# Design review: a minibinder against a Devosia hemerythrin domain protein

The target is a hemerythrin domain-containing protein from an unclassified Devosia, possibly a single domain of it: MAKPSPPMGALHAAYQEMLAICDGLEALADALPGRVDAALCHRLIEGLEPSLKTLQTAEAARLFPLLLISDPDAVERRQKAQRADTAAAAEVSDALRALMRGEPRPSADALGYLLRAFFDSMRRHVATESEWLRLLALDPERIAN

The starting design is a 63-residue minibinder: SKLEKKLEKVKKKFERHLEGYEKFKAEGLVTPGTEERYEDLKEAFEKRIKKLKEQIAEEKKRQ

Modelled complex:
């Protein structure tokens, strides 16, 4: 009989929150060029940048110490990626605000590209980190098996 | 088949992504960061399509 997995840390919770944001962005992108759910769009505008900050804080607290042991240069690459992600999230948030204000740019096609580029990138980001953490599962108190 | 329908959906999403990027570029919105993200996502779509085609070919060998 298997014992229940240990509780997930703040990093796992941040992954799940970001994946939920990505699901919302995908629903928005799939609705284009039609009318989008205004309540969803407002939620995404308010939630995207704080959720990313929560994820990046959890990465710095939980992931980066492990990376420093195995590959210190990887921490620098991750920090650069974090800054790029922050800029991308701001672009998405600005585009969603423009949509809600009825602005002509970005067009529905351009907005769809922006949304898909962001959520697919973030999903791959979460999957890559999750896989790396699984490979480090030689330390069970830190990682669910 | 189910896999063939999934492949068609992914191909349509890929085509829409490529078309959307051309509009994004035409609207003057591209930055070095968005160009890199475009290339990464393009590669991800190509990889996913290749994998689905391999799975379909494997499924047909069993039939």
């Amino acid at each position: 009989m298997a014992k229940p997995s240990p509780p997930m840390g703040a990093l796992h919770a941040a992954y799940q929150e970001m994946l939920a944001i990505c699901d919302g962005l995908e629903a928005l992108a799939d609705a284009l060029p039609g009318r989008v759910d205004a309540a969803l769009c407002h939620r995404l505008i308010e939630g995207l940048e704080p959720s990313l900050k929560t994820l990046q804080t959890a990465e710095a607290a939980r992931l980066f110490p492990l990376l420093l042991i195995s590959d210190p240069d990887a921490v620098e690459r991750r920090q650069k990626a974090q800054r790029a992600d922050t800029a991308a999230a701001a672009e998405v948030s600005d585009a969603l605000r423009a949509l809600m204000r009825g602005e002509p740019r970005p067009s529905a096609d351009a907005l769809g590209y922006l949304l898909r580029a962001f959520f697919d990138s973030m999903r791959r980001h979460v999957a890559t980190e999750s896989e790396w953490l699984r490979l480090l599962a030689l330390d069970p108190e830190r990682i669910a098996n | 088949s189910k896999l063939e329908k999934k492949l068609e959906k992914v191909k349509k999403k890929f085509e829409r992504h490529l078309e959307g990027y051309e509009k994004f570029k035409a609207e003057g919105l591209v930055t070095p960061g968005t160009e890199e993200r475009y290339e990464d996502l393009k590669e991800a779509f190509e990889k996913r399509i290749k994998k689905l085609k391999e799975q379909i070919a494997e499924e047909k060998k069993r039939q």

The site is a largely helical face of the target. It includes Asp30, a stretch from Lys80 to Glu91, a loop from Arg105 to Ser107, and a helix running through Asp109 to Arg124. Every structure and binding outcome here comes from computation, not experiment. Each step edits the baseline, meaning the best design so far, and is compared with it.

## The binder's turn and its flanking helices

Step 1 makes the edit E27N in the binder's first helix. The starting design has no reliable placement on the target, so Glu27 has no known partners. Removing its charge is predicted to impair binding. The variant finds no dependable pose either, leaving the cause unclear, and the edit is dropped.

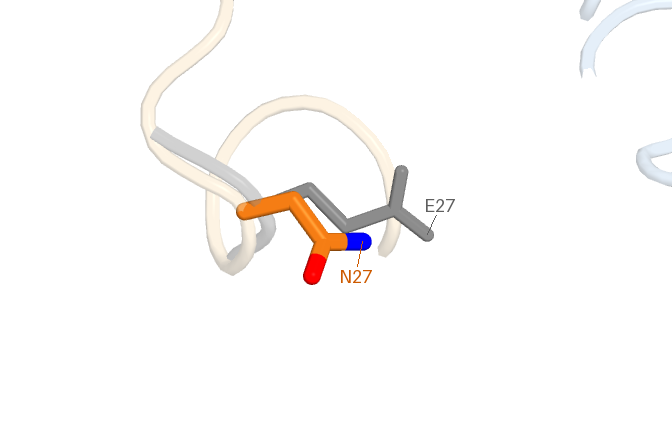
E27N, with the old binder laid onto the new pose and no target residue near enough to draw; close-ups show old side chains in gray, new ones in orange and target residues in blue. Dashes in these pictures mark polar contacts in a single prediction; only those that persist from model to model count as bonds in the text.

Step 2 applies L29F to the loop between the binder's helices, where Leu29 likewise has no assignable contacts. Computed binding goes down. With the placement still uncertain, no contact explains the aromatic ring's effect, and Leu29 stays.

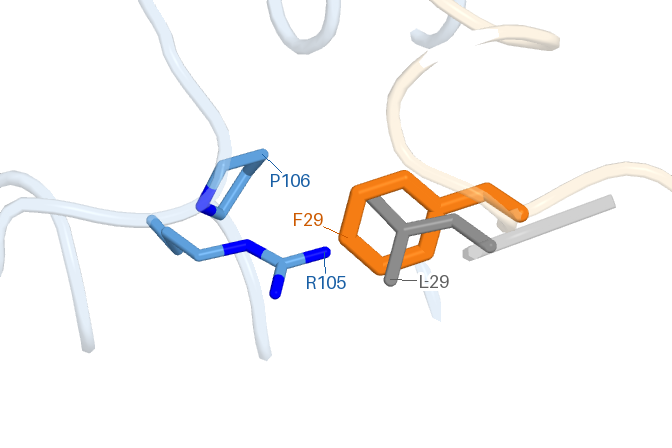
L29F near target Arg105 and Pro106.

Step 3 combines T34S and R37A, shortening two residues of the second helix whose partners are unknown. The predicted effect is negative. No credible pose emerges, the two edits cannot be told apart, and neither is kept.

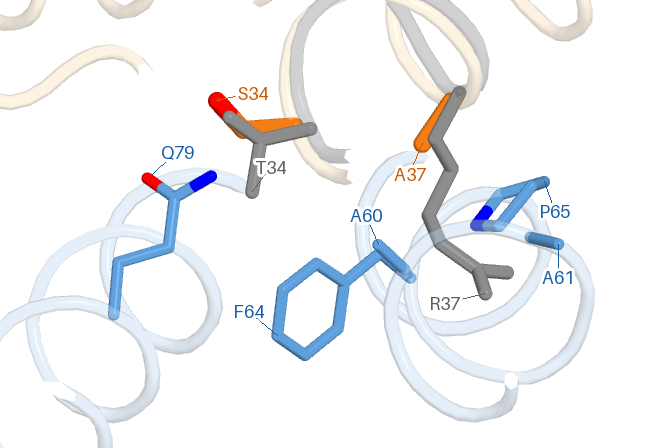
R37A and T34S, with the old binder laid onto the new pose, near target Phe64, Pro65 and Gln79.

## The second helix and the face around target Ala117

In step 4, A44G removes a methyl group from the second helix, again at a position without established contacts. This is expected to enhance affinity, and the variant becomes the baseline. The binder now has a credible pose, with Gly44 just brushing target Arg124. Glycine usually destabilizes a helix, but here the missing side chain may let the two proteins approach more closely.

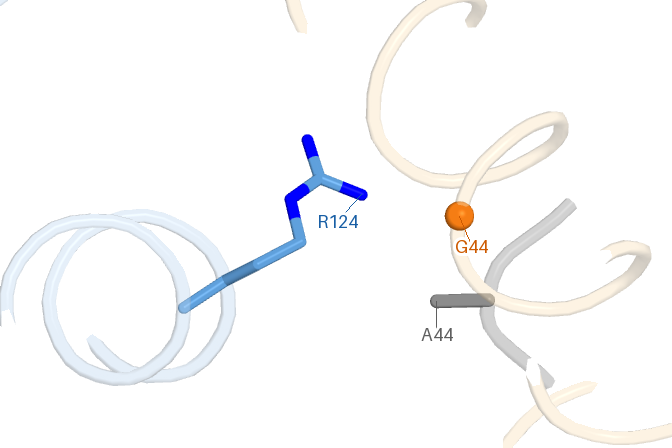
A44G beside target Arg124.

Step 5 is R37F. Binder Arg37 forms a salt bridge with target Asp85, hydrogen-bonds to Ser121 and lies against Ala117. The result is a predicted loss, so arginine stays. Phe37 trades the polar bonds for packing on target Ala84, Asp85, Ala88, Ala117, Phe118 and Ser121. Binder His17 gains contacts, but Phe24 leaves target Ala110 and Leu41 leaves target Asp120, suggesting that the ring shifts the binder.

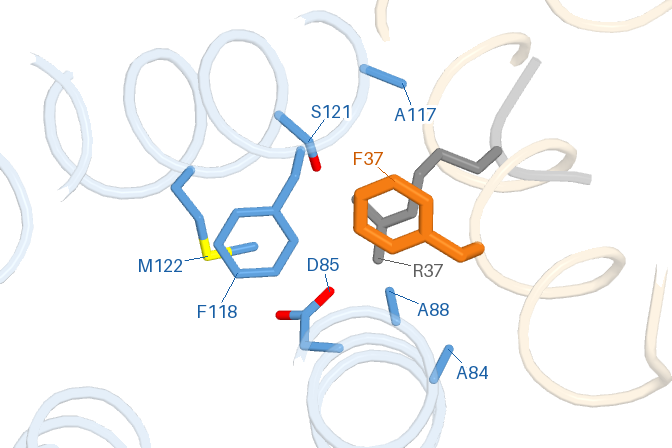
R37F among target Ala84, Asp85, Ala88, Ala117, Phe118 and Ser121.

Step 6 shortens two acidic residues with E27D and E36D. Binder Glu27 hydrogen-bonds to target Arg105 and Ser107, while Glu36 only grazes Lys80. Computed binding falls sharply, and the pair is discarded. The pose is no longer reliable. Aspartate may be too short to reach Ser107, though it also favors helices less than glutamate does, and neither edit is isolated.

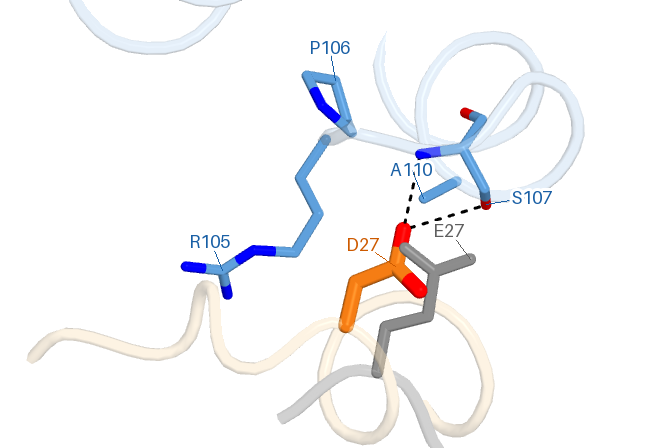
E27D beside target Arg105, Pro106, Ser107 and Ala110.

Step 7 introduces L41V, where binder Leu41 rests on target Ala117, Asp120 and Ser121. The edit is predicted to improve binding greatly and joins the baseline. Val41 keeps the packing on Ala117 and Ser121, and binder Arg37 now reaches target Ala88. Against such small target side chains, the shorter valine probably lets the helix seat more snugly.

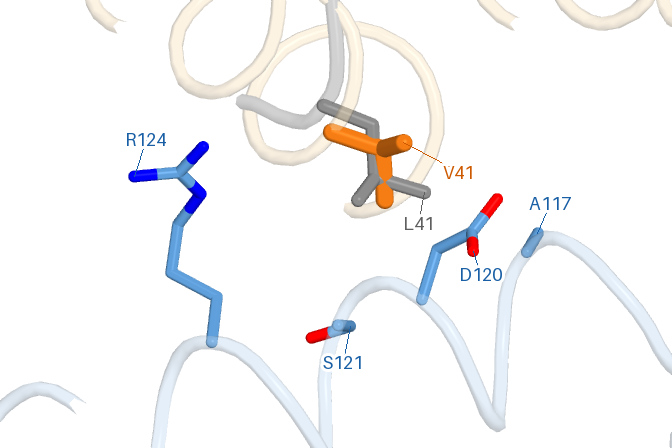
L41V facing target Ala117, Asp120, Ser121 and Arg124.

Step 8 pairs K23E with the reversal V41L. Binder Lys23 lies against target Asp109, and Val41 against Ala117 and Ser121. A large predicted loss follows, and the baseline stands. The variant has no trustworthy pose. Undoing step 7 should be costly in itself, and a glutamate beside Asp109 may add repulsion.

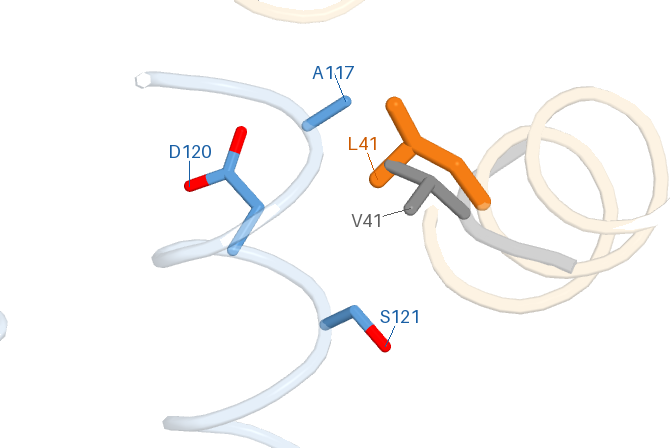
V41L, with the variant laid onto the earlier design's pose, near target Ala117, Asp120 and Ser121.

Step 9 applies R37F together with K47E. Binder Arg37 now bonds to target Asp85, Ser121 and the Ala84 backbone and packs on Ala88 and Ala117; Lys47 has no lasting target contact. The pair is expected to reduce affinity greatly and is dropped. Phe37 packs broadly without the polar bonds, and Glu47 stays clear of the target. New interactions from binder Lys13 and Thr34 come alongside lost packing at Arg16, Lys23 and Val41, again suggesting a shifted fit.

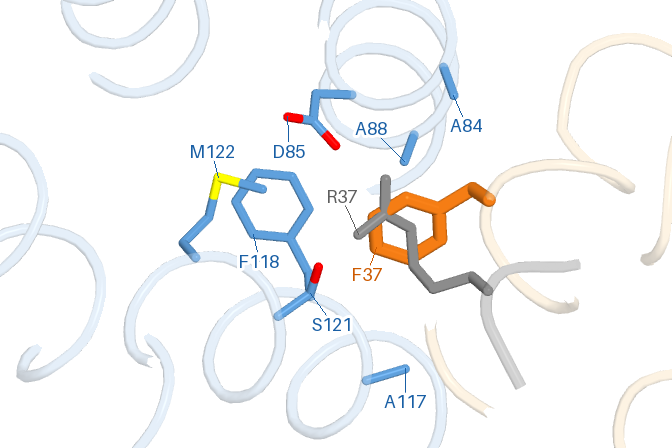
R37F among target Ala84, Asp85, Ala88, Ala117 and Phe118.

## Both helices along target Ala110 to Arg124

Step 10 makes R16N and F24M in the first helix. Binder Arg16 lies against target Arg116 despite their like charges, and Phe24 covers Ala110, Tyr113 and Leu114. The predicted effect is strongly negative, so both original residues remain. No dependable pose survives. Flexible methionine may cover that hydrophobic patch poorly, but asparagine, a weak helix former, could also be responsible.

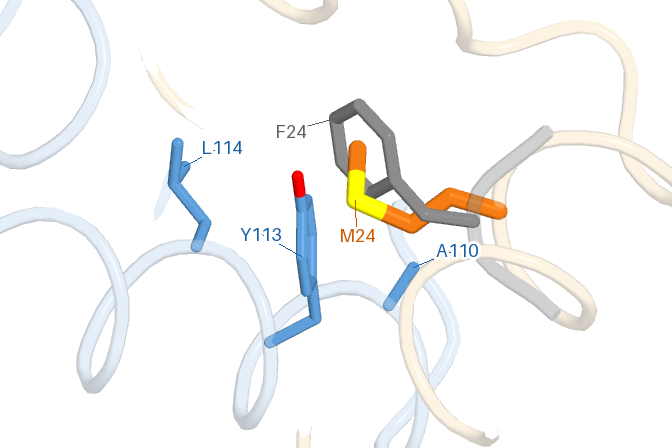
F24M over target Ala110, Tyr113 and Leu114.

Step 11 takes R37F alone on the Val41 baseline, replacing the arginine that bonds to target Ala84, Asp85 and Ser121. Computed binding drops steeply, and the edit is set aside. Phe37 packs as in step 9, while binder Arg16 loses target Arg116 and Val41 loses Ser121. Fresh contacts from binder Phe24 and Leu29 do not compensate. This edit is thus enough for a large predicted loss without K47E.

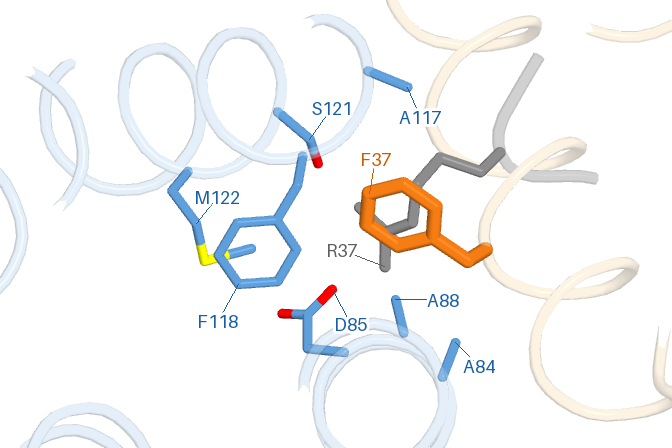
R37F with target Asp85, Ala88, Ala117, Phe118 and Ser121.

In step 12, F45M replaces a binder ring that only skims target Asp120. It is predicted to impair binding severely, and Phe45 stays. Met45 makes the same faint contact, while binder Val41 loses its packing on target Ala117. The direct contacts explain little; the ring may instead brace the binder's helices.

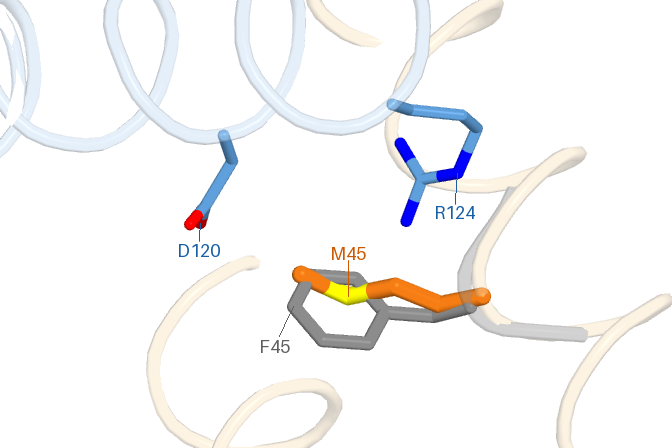
F45M near target Asp120 and Arg124.

Step 13 combines H17L and R48D. Binder His17 packs on target Tyr113, and Arg48 has no persistent partner. The pair gives a predicted gain, and both edits enter the baseline. Leu17 still packs on Tyr113, and Asp48 forms a salt bridge with target Arg124. Binder Arg16 also pairs with target Asp30, and Val41 reaches Asp120. Greasier packing and complementary charge are both plausible causes, and this step does not separate them.

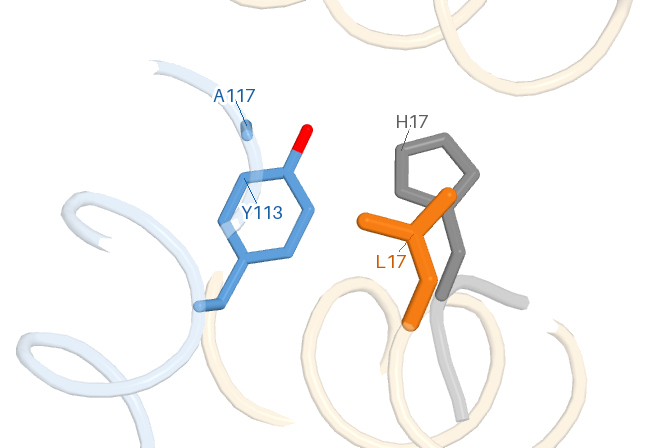
H17L beside target Tyr113 and Ala117.

## Around target Tyr113 and the Ser107 loop

Step 14 joins the reversal L17H with E27K. Binder Leu17 rests on target Tyr113, while Glu27 hydrogen-bonds to the side chain and backbone of Ser107. The predicted effect is negative, and neither edit is retained. His17 keeps the packing, but Lys27 hardly reaches Ser107 and cannot accept hydrogen bonds as a carboxylate does. Binder Arg16, Phe24 and Arg37 each lose a contact too. Either edit could contribute.

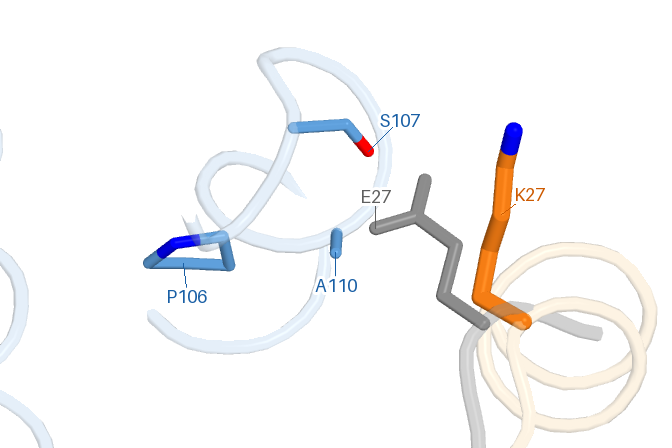
E27K near target Pro106, Ser107 and Ala110.

Step 15 is Y21L, at another binder residue lying against target Tyr113. The edit is expected to reduce affinity substantially, so tyrosine remains. Leu21 still touches Tyr113, and binder Arg37 loses its bond to the target's Ala84 backbone. These modest changes hardly explain the size of the effect, although a broad ring may support the fit better than leucine can.

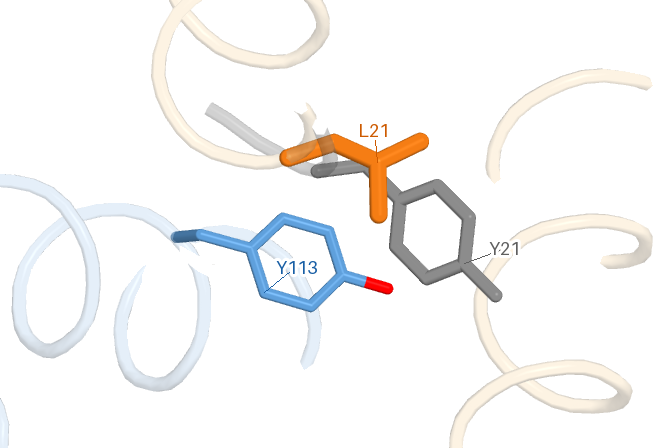
Y21L against target Tyr113.

## The Asp85 side and the rim of the interface

Step 16 applies R37L. Binder Arg37 bonds to target Asp85, Ser121 and the Ala84 backbone, and packs on Ala88 and Ser121. Computed binding is essentially unchanged, and the baseline keeps arginine. Leu37 packs on target Ala88, Ala117 and Phe118, while binder Leu17, Leu29 and Thr34 gain contacts and Arg16 loses its salt bridge. Packing can apparently stand in for the polar bonds here, so phenylalanine's predicted losses more likely reflect its bulk or shape than the missing charge alone.

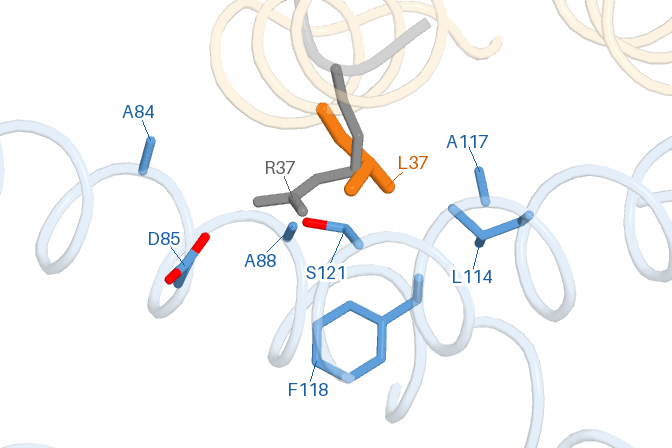
R37L among target Asp85, Ala88, Ala117, Phe118 and Ser121.

Step 17 reverses a charge with E36R, where binder Glu36 makes only glancing contact with target Lys80. The predicted effect is neutral, and the edit is not adopted. Arg36 finds no steady partner, and binder Arg37 loses its bond to target Ala84. Position 36 seems peripheral, which makes Glu27 the likelier source of the effect in step 6.

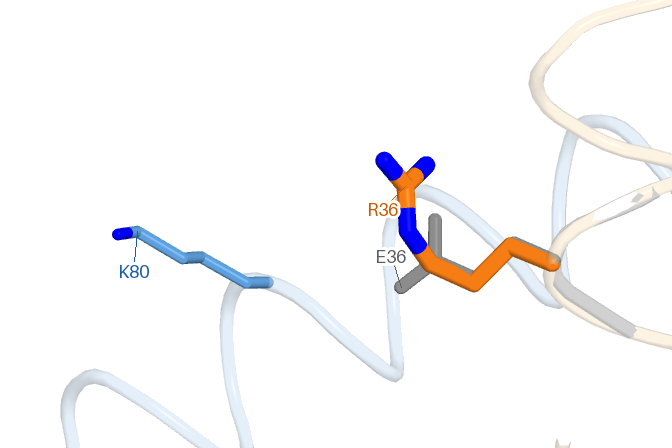
E36R near target Lys80.

Step 18 makes Y38R, replacing a binder tyrosine that packs on target Tyr113. Expected affinity stays about level, and Tyr38 remains. Arg38 scarcely contacts Tyr113, but binder Leu17 gains packing on target Arg116 and Ala117, and Glu27 on Ser107. These additions may offset the lost ring.

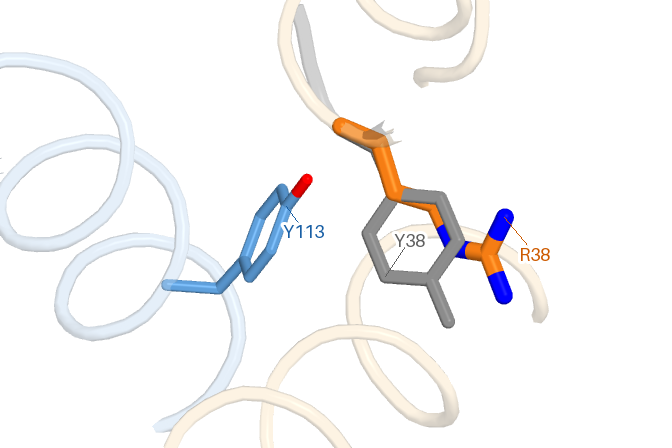
Y38R beside target Tyr113.

Step 19 is R16Q. Binder Arg16 forms a salt bridge with target Asp30 while lying against the like-charged Arg116. There is no clear predicted gain or loss, so the baseline holds. Gln16 packs on Arg116 and hydrogen-bonds to it, perhaps balancing the lost salt bridge with a new bond and less repulsion.

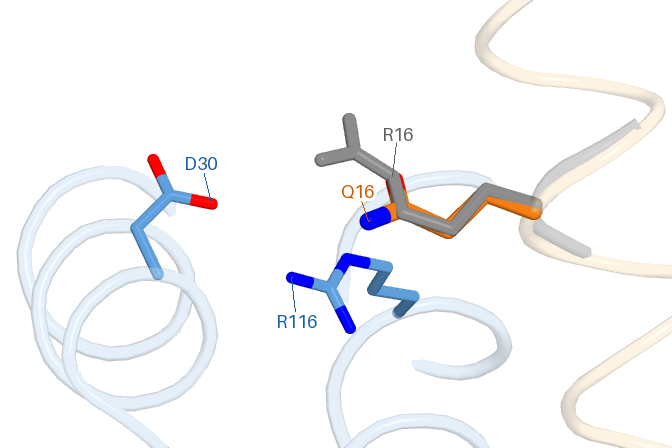
R16Q with target Asp30 and Arg116.

## What the target asks of a binder

The best design is the baseline from step 13, carrying H17L, L41V, A44G and R48D: SKLEKKLEKVKKKFERLLEGYEKFKAEGLVTPGTEERYEDVKEGFEKDIKKLKEQIAEEKKRQ

Its predicted binding is far better than that of the start, and its interface is modelled with confidence.

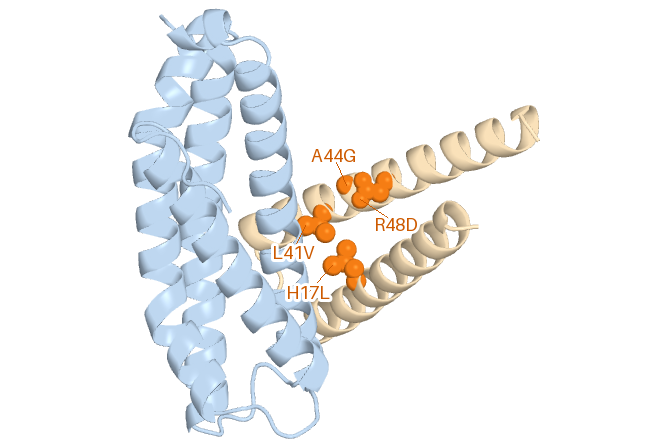
The final complex, with the target in pale blue, the binder in pale orange and the side chains that differ from the start as orange spheres.

The predictions favor small side chains where the binder's second helix meets target Ala117 to Arg124: valine over leucine at 41, and glycine over alanine at 44. They also favor keeping binder Tyr21 against target Tyr113 and Phe45 near Asp120, since each non-aromatic replacement brings a large predicted loss. Binder position 37 accepts arginine bonding to target Asp85 and Ser121, or leucine packing nearby.

Other preferences rest mainly on paired edits and are less certain. On the binder, these are Leu17 against target Tyr113, Asp48 opposite Arg124, Phe24 across Ala110, Tyr113 and Leu114, Lys23 in a salt bridge with Asp109, and Glu27 reaching Ser107. Binder positions 16, 36 and 38 tolerate glutamine, arginine and arginine, respectively, making them the likeliest places for variation.

The predictions argue against phenylalanine at 37, extra bulk at 41 or 44, and giving up the rings at 21 or 45. More tentatively, they disfavor shortening Glu27 or reversing its charge, and placing an acid at 23 beside target Asp109.